The target is an acylphosphatase from a bony vertebrate (Euteleostomi), a small enzyme that hydrolyses acyl phosphates. The site considered here is largely helical, with adjoining strands and loops, and it mixes charged side chains with aromatic and aliphatic ones.

Target sequence: MFGYGLNVFWLLTHFILFPLSQFAMSSKYASVDFEIFGNVQGVCFRMYTEDQAKKLGVNGWVKNTRQGTVIGQVQGPPEKVSEMKHWLRYVGSPSSRIDRAEFTNERDISKLEIRGFGTRY

The binder is a nanobody (VHH), which starts from this sequence: AVQLQASGGGFVQPGGSLRLSCAASGFTSSIYIMGWFRQAPGKEREFVSSIPSYSGTKNYADSVKGRFTISRDNSKNTVYLQMNSLRAEDTATYYCAKIDYFLAATEEVYWGQGTQVTVSS

Folding the sequences together gives this model.
């Protein structure tokens, strides 16, 4: 079987790589949950998060926690979700200090589950 | 392999200007974020500026806004950081980075070798 003049590894890598590329193009959206640690409350972080999300065209929500962190969810085109993750990790609001960002529940979705981007309480 | 070559550092007096360059190669994706980070002796590496490969969206740390400008030349696969109105506090080793958020579970950051910027009278 392996000696048929076919390189099974070559065929598998072609099928794996090609289907992944096709599935990536058919997977319209990504979803991620976030938690941001640092000096991120009392610095308009939620307002700037909403503004940034609207600029990028991503959906979701943002909320302060009693523990002093900012949490939320971002959904949208994968490249825009990546830009939003970058902003949440490294940029934030002007007066914020971001010590750490945790991203969890990262998944591909075919339909957006959240309409718009808003602050939750 | 991803290769990032940063250059353009040097000695400059306060108020002076420098232009850093980062030539990049070995990328397997057209969707990524390029950025600049810096590290002064005894301090943690900090974010300076970034630009995605697929948009003109530019990000800056508050400490450099209005003084530094990031840009890219896709024909040369090169990212630039124009640094104006330099201050002693800008003295650091500057690192070019490529940041991949394509796989949602783990960010991948590829670092170049640093280039030294020294602002002193």
């Amino acid at each position: 079987m392996f000696g048929y003049g076919l390189n099974v590894f070559w065929l598998l890598t072609h099928f794996i790589l090609f289907p992944l590329s096709q599935f990536a193009m058919s997977s319209k959206y990504a979803s991620v949950d976030f938690e941001i640690f640092g000096n991120v409350q009392g610095v308009c972080f939620r307002m700037y998060t909403e503004d940034q999300a609207k600029k990028l065209g991503v959906n979701g929500w943002v909320k302060n926690t009693r523990q002093g962190t900012v949490i939320g969810q971002v959904q949208g085109p994968p490249e825009k979700v990546s830009e939003m993750k970058h902003w949440l990790r490294y940029v934030g609001s002007p007066s914020s200090r971001i010590d750490r960002a945790e991203f969890t529940n990262e998944r591909d979705i075919s339909k957006l589950e959240i309409r718009g981007f808003g602050t939750r309480y | 392999a991803v290769q990032l070559q940063a250059s353009g550092g040097g000695f400059v007096q306060p108020g002076g200007s420098l232009r850093l360059s980062c030539a990049a190669s070995g990328f397997t994706s057209s969707i990524y974020i390029m950025g600049w980070f810096r590290q002064a002796p005894g301090k943690e590496r900090e974010f300076v500026s970034s630009i995605p490969s697929y948009s003109g969206t530019k990000n800056y740390a508050d400490s450099v806004k209005g003084r530094f400008t990031i840009s890219r030349d896709n024909s040369k696969n090169t990212v630039y950081l124009q640094m104006n109105s330099l201050r002693a506090e800008d003295t650091a080793t500057y690192y070019c980075a490529k940041i991949d958020y394509f796989l949602a579970a783990t960010e991948e950051v590829y670092w170049g070798q640093g280039t030294q910027v020294t602002v002193s009278s």

All structures and binding outcomes described here are computed predictions, and none comes from an experiment. Residues are numbered sequentially along each chain, without an antibody numbering scheme. Each round makes one substitution in the working design, the best binder so far. Initially this is the starting nanobody, which has no reliable placement on the target.

## Round 1: Pro52→Leu

The first substitution is Pro52→Leu in the binder's CDR2, where the proline has no assignable contacts. Introducing it brings a decline in predicted binding. Leucine is bulkier and frees the backbone from the proline ring, but the variant also lacks a dependable pose, so contacts cannot explain the decline. Pro52 stays.

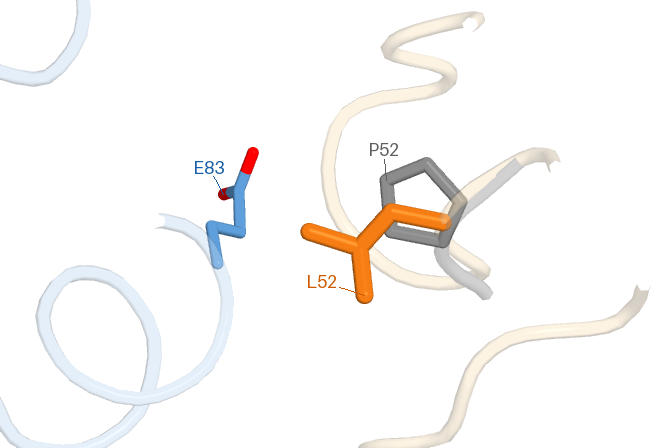
Binder Pro52→Leu is shown with target Glu83, with the old side chain in gray, the new one in orange and the target residue in blue. Dashes in these pictures mark polar contacts in a single prediction; the description keeps to bonds found in a majority of the models.

## Round 2: Pro52→Asn

Pro52→Asn puts a polar amide in place of the same proline, whose partners remain unknown. Judged against the working design, the computed effect on binding is a reduction. The nanobody still has no settled position, leaving the cause open, and the substitution is dropped.

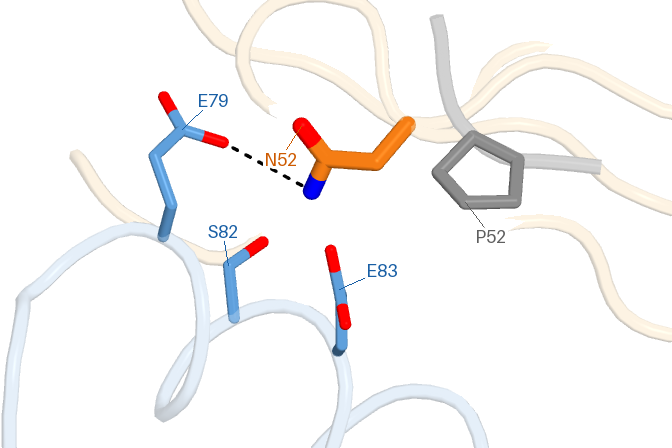
Binder Pro52→Asn is shown with target Glu79, Ser82 and Glu83.

## Round 3: Tyr101→Gln

In CDR3, Tyr101→Gln exchanges an aromatic ring with no defined contacts for a flexible amide. Predicted affinity turns out lower. Loss of a broad packing surface may matter, although there is no trustworthy complex against which to check this. The tyrosine is retained.

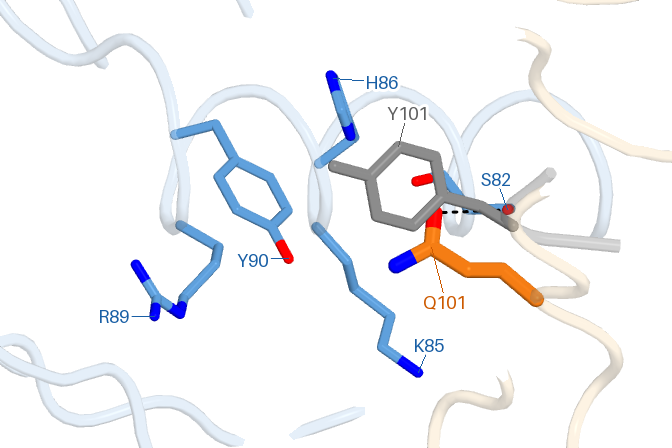
Binder Tyr101→Gln appears with target Ser82, Lys85, His86, Arg89 and Tyr90.

## Round 4: Glu107→Thr

This round examines Glu107→Thr, which removes a CDR3 negative charge that has no identified partner. Modelled binding is probably diminished by it. The variant cannot be placed reliably either, so no particular interaction accounts for the result, and the working design is unchanged.

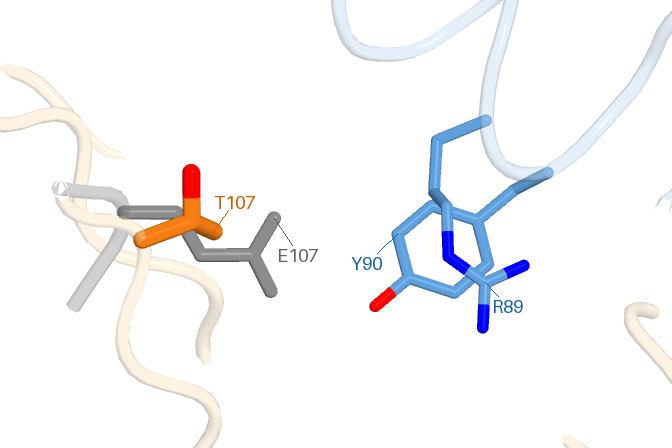
Binder Glu107→Thr is drawn with target Arg89 and Tyr90.

## Round 5: Ser55→Asn

Ser55→Asn enlarges a small polar residue in CDR2 whose contacts are undetermined. Predicted binding with this substitution worsens. The binder's position remains uncertain and offers no structural explanation, and the serine is kept.

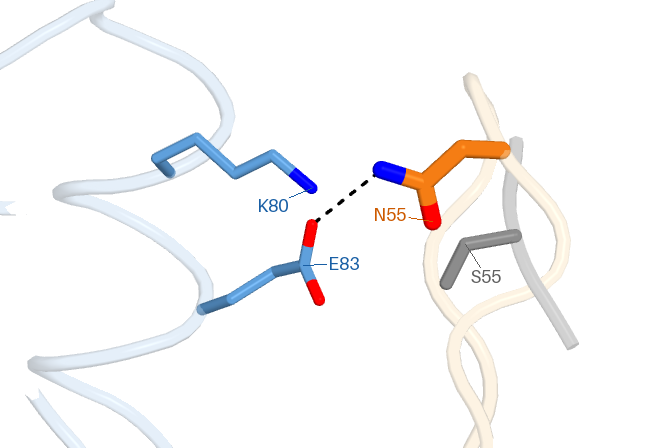
Binder Ser55→Asn is shown with target Lys80 and Glu83.

## Round 6: Ser50→Phe

At the start of CDR2, Ser50→Phe replaces a small hydroxyl side chain, again without known partners, with a large hydrophobic ring. Introducing it gives a decline in computed binding. The ring may be too bulky, but no credible pose supports or excludes that reading. The starting nanobody remains the working design.

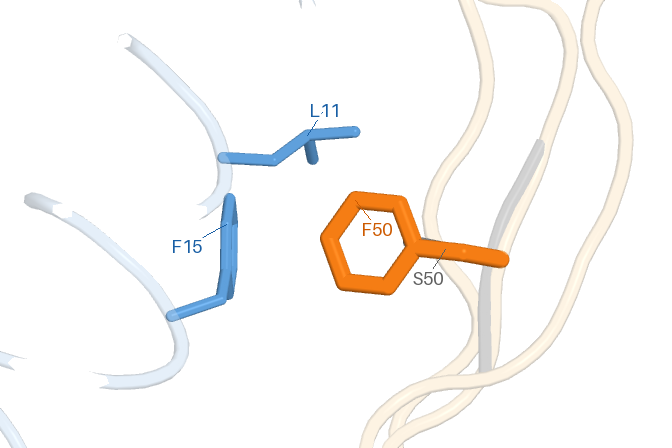
Binder Ser50→Phe appears with target Leu11 and Phe15, with the old binder laid onto the new pose.

## Round 7: Leu103→Arg

Leu103→Arg puts a long, positively charged side chain in place of a CDR3 leucine with no assignable contacts. Relative to the working design, the effect on predicted binding is a large improvement. The nanobody now adopts a well-defined pose, in which its Arg103 forms a salt bridge with target Asp108. Leucine cannot make this charge pair, which probably helps fix CDR3 against the target's strand and lets the rest of the interface settle. The variant becomes the working design.

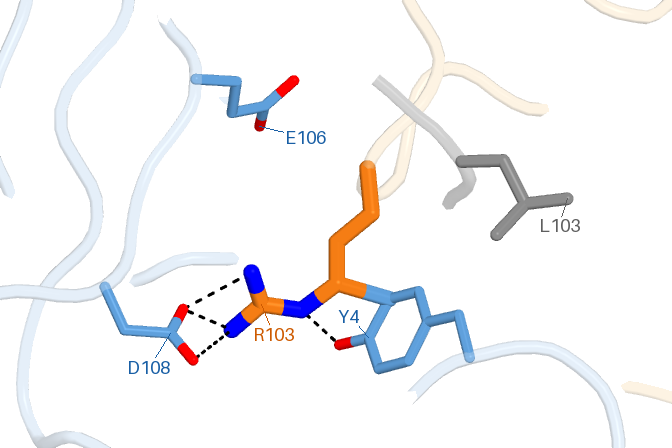
Binder Leu103→Arg is shown with target Tyr4, Glu106 and Asp108, with the old binder superimposed on the new pose.

## Round 8: Thr28→Ile

Thr28→Ile makes a CDR1 position more hydrophobic, replacing a threonine that has no persistent contact with the target. Computed affinity turns out lower. The isoleucine finds no lasting partner either, while binder Tyr101 stops resting against target Tyr90. The effect appears indirect, as local contacts do not explain it. Thr28 stays.

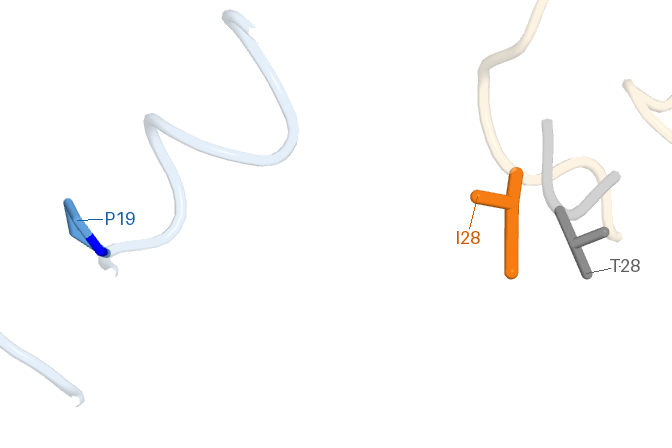
Binder Thr28→Ile is drawn with target Pro19.

## Round 9: Ser50→Lys

Here Ser50→Lys is examined. In the working design, this CDR2 serine lies against target His86 and hydrogen-bonds to it. Predicted binding is greatly diminished by the substitution, and the complex loses its defined arrangement. A long, charged lysine probably cannot fit where a short hydroxyl meets the helix, so the serine is retained.

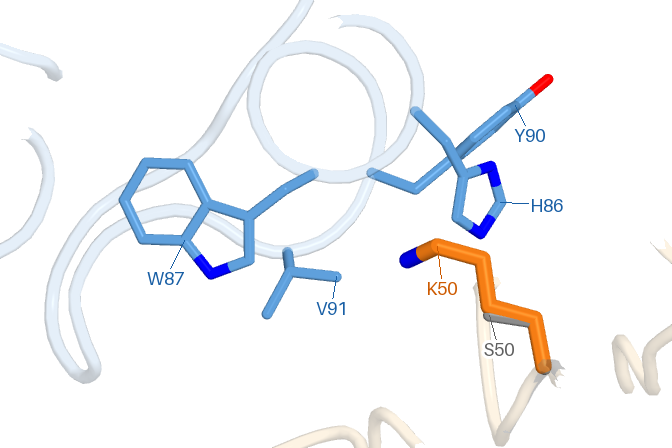
Binder Ser50→Lys is laid onto the earlier design's pose, with target His86, Trp87, Tyr90 and Val91.

## Round 10: Asn59→Asp

Asn59→Asp adds a negative charge, with little change of shape, to a CDR2 residue that touches target Val91. Modelled binding worsens. Asp59 still touches Val91, and binder Arg103 gains contact with target Pro78. However, binder Tyr101 loses its hydrogen bond to target His86, and binder Glu107 no longer packs against target Tyr90. A carboxylate may be poorly suited to the nonpolar valine surface, disturbing the fit along the helix. Asn59 is kept.

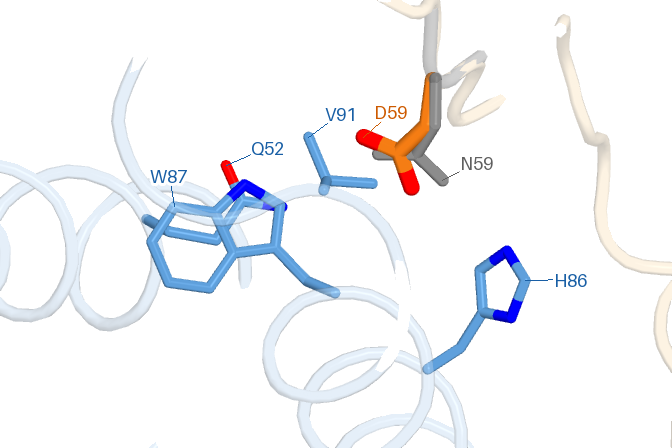
Binder Asn59→Asp appears with target Gln52, His86, Trp87 and Val91.

## Round 11: Glu107→Leu

Glu107→Leu replaces a CDR3 glutamate that forms a salt bridge with target Arg89 and both hydrogen-bonds to and leans on target Tyr90. Introducing leucine produces a steep decline in predicted binding. No reliable pose remains. Leucine can supply packing but neither polar interaction, which suggests that the carboxylate is what counts, in line with the probable decline for threonine in round 4. The glutamate stays.

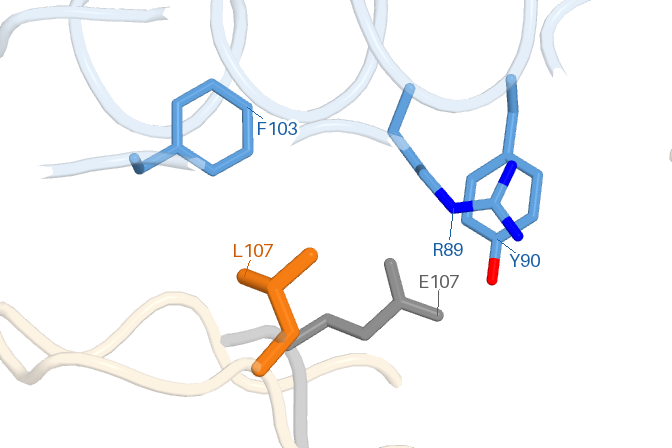
Binder Glu107→Leu is overlaid on the earlier design's pose, with target Arg89, Tyr90 and Phe103.

## Round 12: Tyr101→Ala

Tyr101→Ala cuts a CDR3 side chain down to a methyl group. The tyrosine lies across target Ser82, Lys85, His86 and Tyr90, hydrogen-bonding to His86 and, through its own backbone, to Lys85. Against the working design, the computed effect on binding is a large reduction. The variant has no dependable placement, probably because alanine cannot cover the helix as the ring does. Glutamine also fares worse in round 3, and Tyr101 is retained.

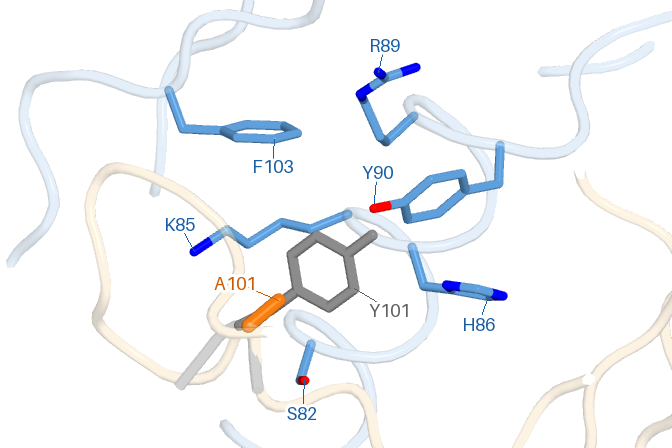
Binder Tyr101→Ala is shown with target Ser82, Lys85, His86, Arg89, Tyr90 and Phe103.

## Round 13: Ser50→Arg

Ser50→Arg replaces the CDR2 serine that touches and hydrogen-bonds to target His86. Predicted affinity turns out far lower, and the nanobody can no longer be placed with confidence. Phenylalanine, lysine and arginine are all much larger than serine and all fare worse, so limited space is the simplest inference. The working design keeps Ser50.

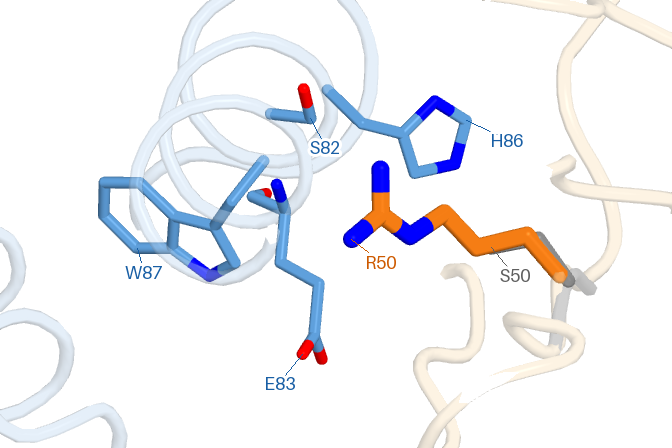
Binder Ser50→Arg is laid onto the earlier design's pose, with target Ser82, Glu83, His86 and Trp87.

## Round 14: Ala105→Trp

This round examines Ala105→Trp in CDR3, where the alanine only grazes target Phe103. Modelled binding is diminished by it. The tryptophan reaches target Ala30 and Glu106, but the nanobody shifts, and its Tyr101 loses both the backbone hydrogen bond to target Lys85 and its packing against Lys85 and His86. The large ring seems to win its contacts at the expense of more valuable ones on the helix. The substitution is dropped.

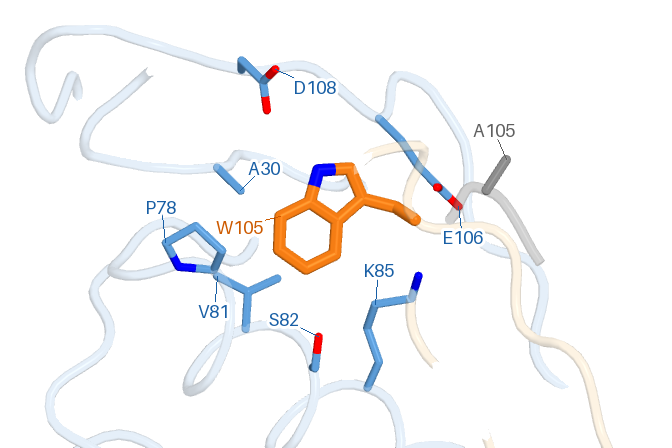
Binder Ala105→Trp appears with target residues including Ala30, Lys85 and Glu106, with the old binder laid onto the new pose.

## Round 15: Arg103→Ile

Arg103→Ile puts a branched hydrophobic residue in place of the CDR3 arginine that pairs with target Asp108. Predicted binding worsens sharply. As with the original leucine, there is no well-defined pose, which supports the inference that the salt bridge anchors the binder. Arg103 stays.

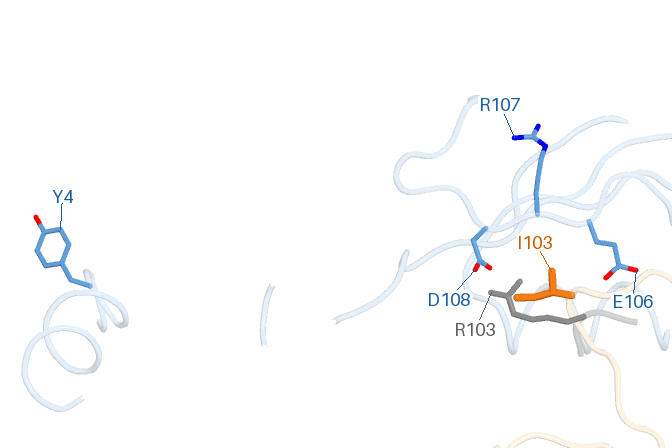
Binder Arg103→Ile is drawn with target Tyr4, Glu106, Arg107 and Asp108.

## Round 16: Pro52→Ala

Pro52→Ala trims the CDR2 proline, which now sits against target Glu83. Introducing alanine gives an improvement in computed binding. Ala52 keeps that contact, and binder Ser55 gains a hydrogen bond to Glu83, while binder Tyr54 loses one to the backbone of target Glu79. A small residue without the proline ring may let the loop settle around Glu83. Leucine and asparagine may be too large for this, although they were tested before the binder had a defined pose. Ala52 joins Arg103 in the working design.

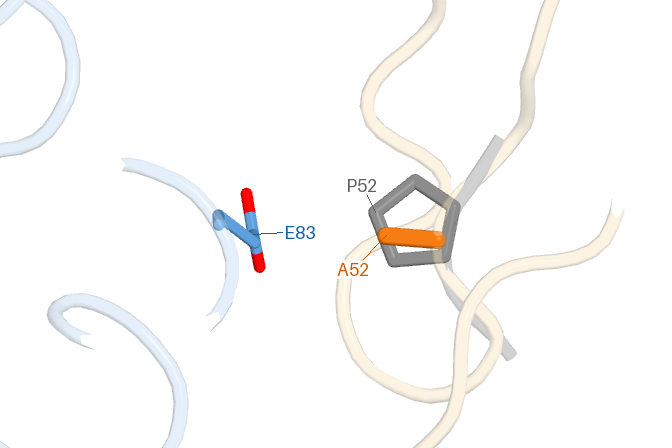
Binder Pro52→Ala is shown with target Glu83.

## Round 17: Tyr54→Arg

Tyr54→Arg brings a positive charge to CDR2, replacing a tyrosine that rests on target Glu79. Predicted affinity turns out higher. Arg54 maintains the packing and hydrogen-bonds to Glu79 through its own backbone. In CDR3, binder Arg103 gains a backbone hydrogen bond to target Glu106 and packs against target Glu106 and Arg107. Arginine plausibly suits the acidic end of the helix, but Arg54 shows no salt bridge, so the gain may partly reflect better seating of the whole binder. The substitution is carried forward.

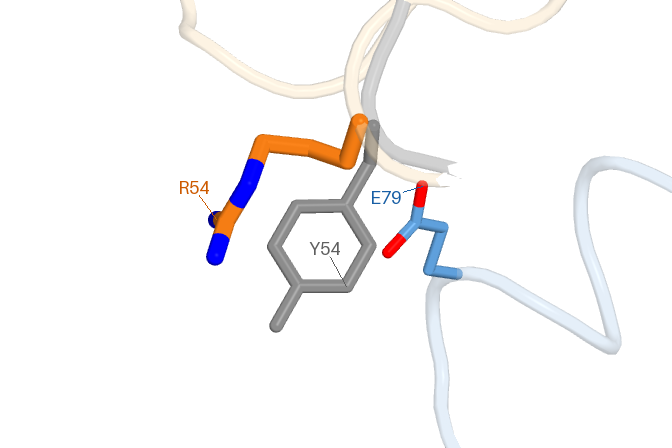
Binder Tyr54→Arg is shown with target Glu79.

## The final design and what the target favors

The best design overall carries Pro52→Ala + Tyr54→Arg + Leu103→Arg. It is predicted to bind far better than the starting nanobody, and its interface is modelled with confidence.

Final sequence: AVQLQASGGGFVQPGGSLRLSCAASGFTSSIYIMGWFRQAPGKEREFVSSIASRSGTKNYADSVKGRFTISRDNSKNTVYLQMNSLRAEDTATYYCAKIDYFRAATEEVYWGQGTQVTVSS

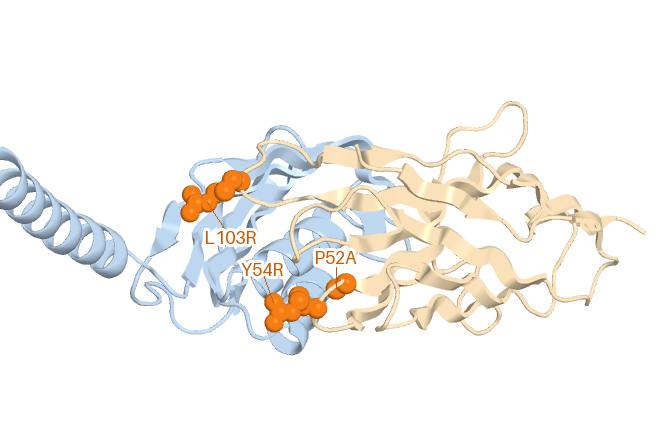
The whole final complex is shown with the target in pale blue, the binder in pale orange and the side chains that differ from the start as orange spheres.

The predictions favor a CDR3 with an aromatic residue and two charged anchors. Binder Tyr101 covers target Ser82, Lys85, His86 and Phe103. Binder Arg103 pairs with target Asp108, while binder Glu107 engages target Arg89 and Tyr90. Binder position 105 fares better as alanine than as tryptophan, and in the final complex it forms a backbone-to-backbone hydrogen bond with target Phe103.

In CDR2, the predictions favor small residues against the helix: serine at 50 facing target His86, and alanine at 52 facing target Glu83. They also favor arginine at 54 beside target Glu79 and neutral asparagine at 59 beside target Val91. Binder Ser55 and Thr57 add hydrogen bonds to target Glu83. Further packing comes from untested binder positions, including Ile31 on target Glu79, Ile33 on target His86, and framework Phe37 and Phe47 on target Tyr90.

The binder changes to avoid, according to the predictions, are bulk at 50 or 105, a negative charge at 59, isoleucine at 28, loss of the ring at 101, and hydrophobic replacements for the charges at 103 and 107.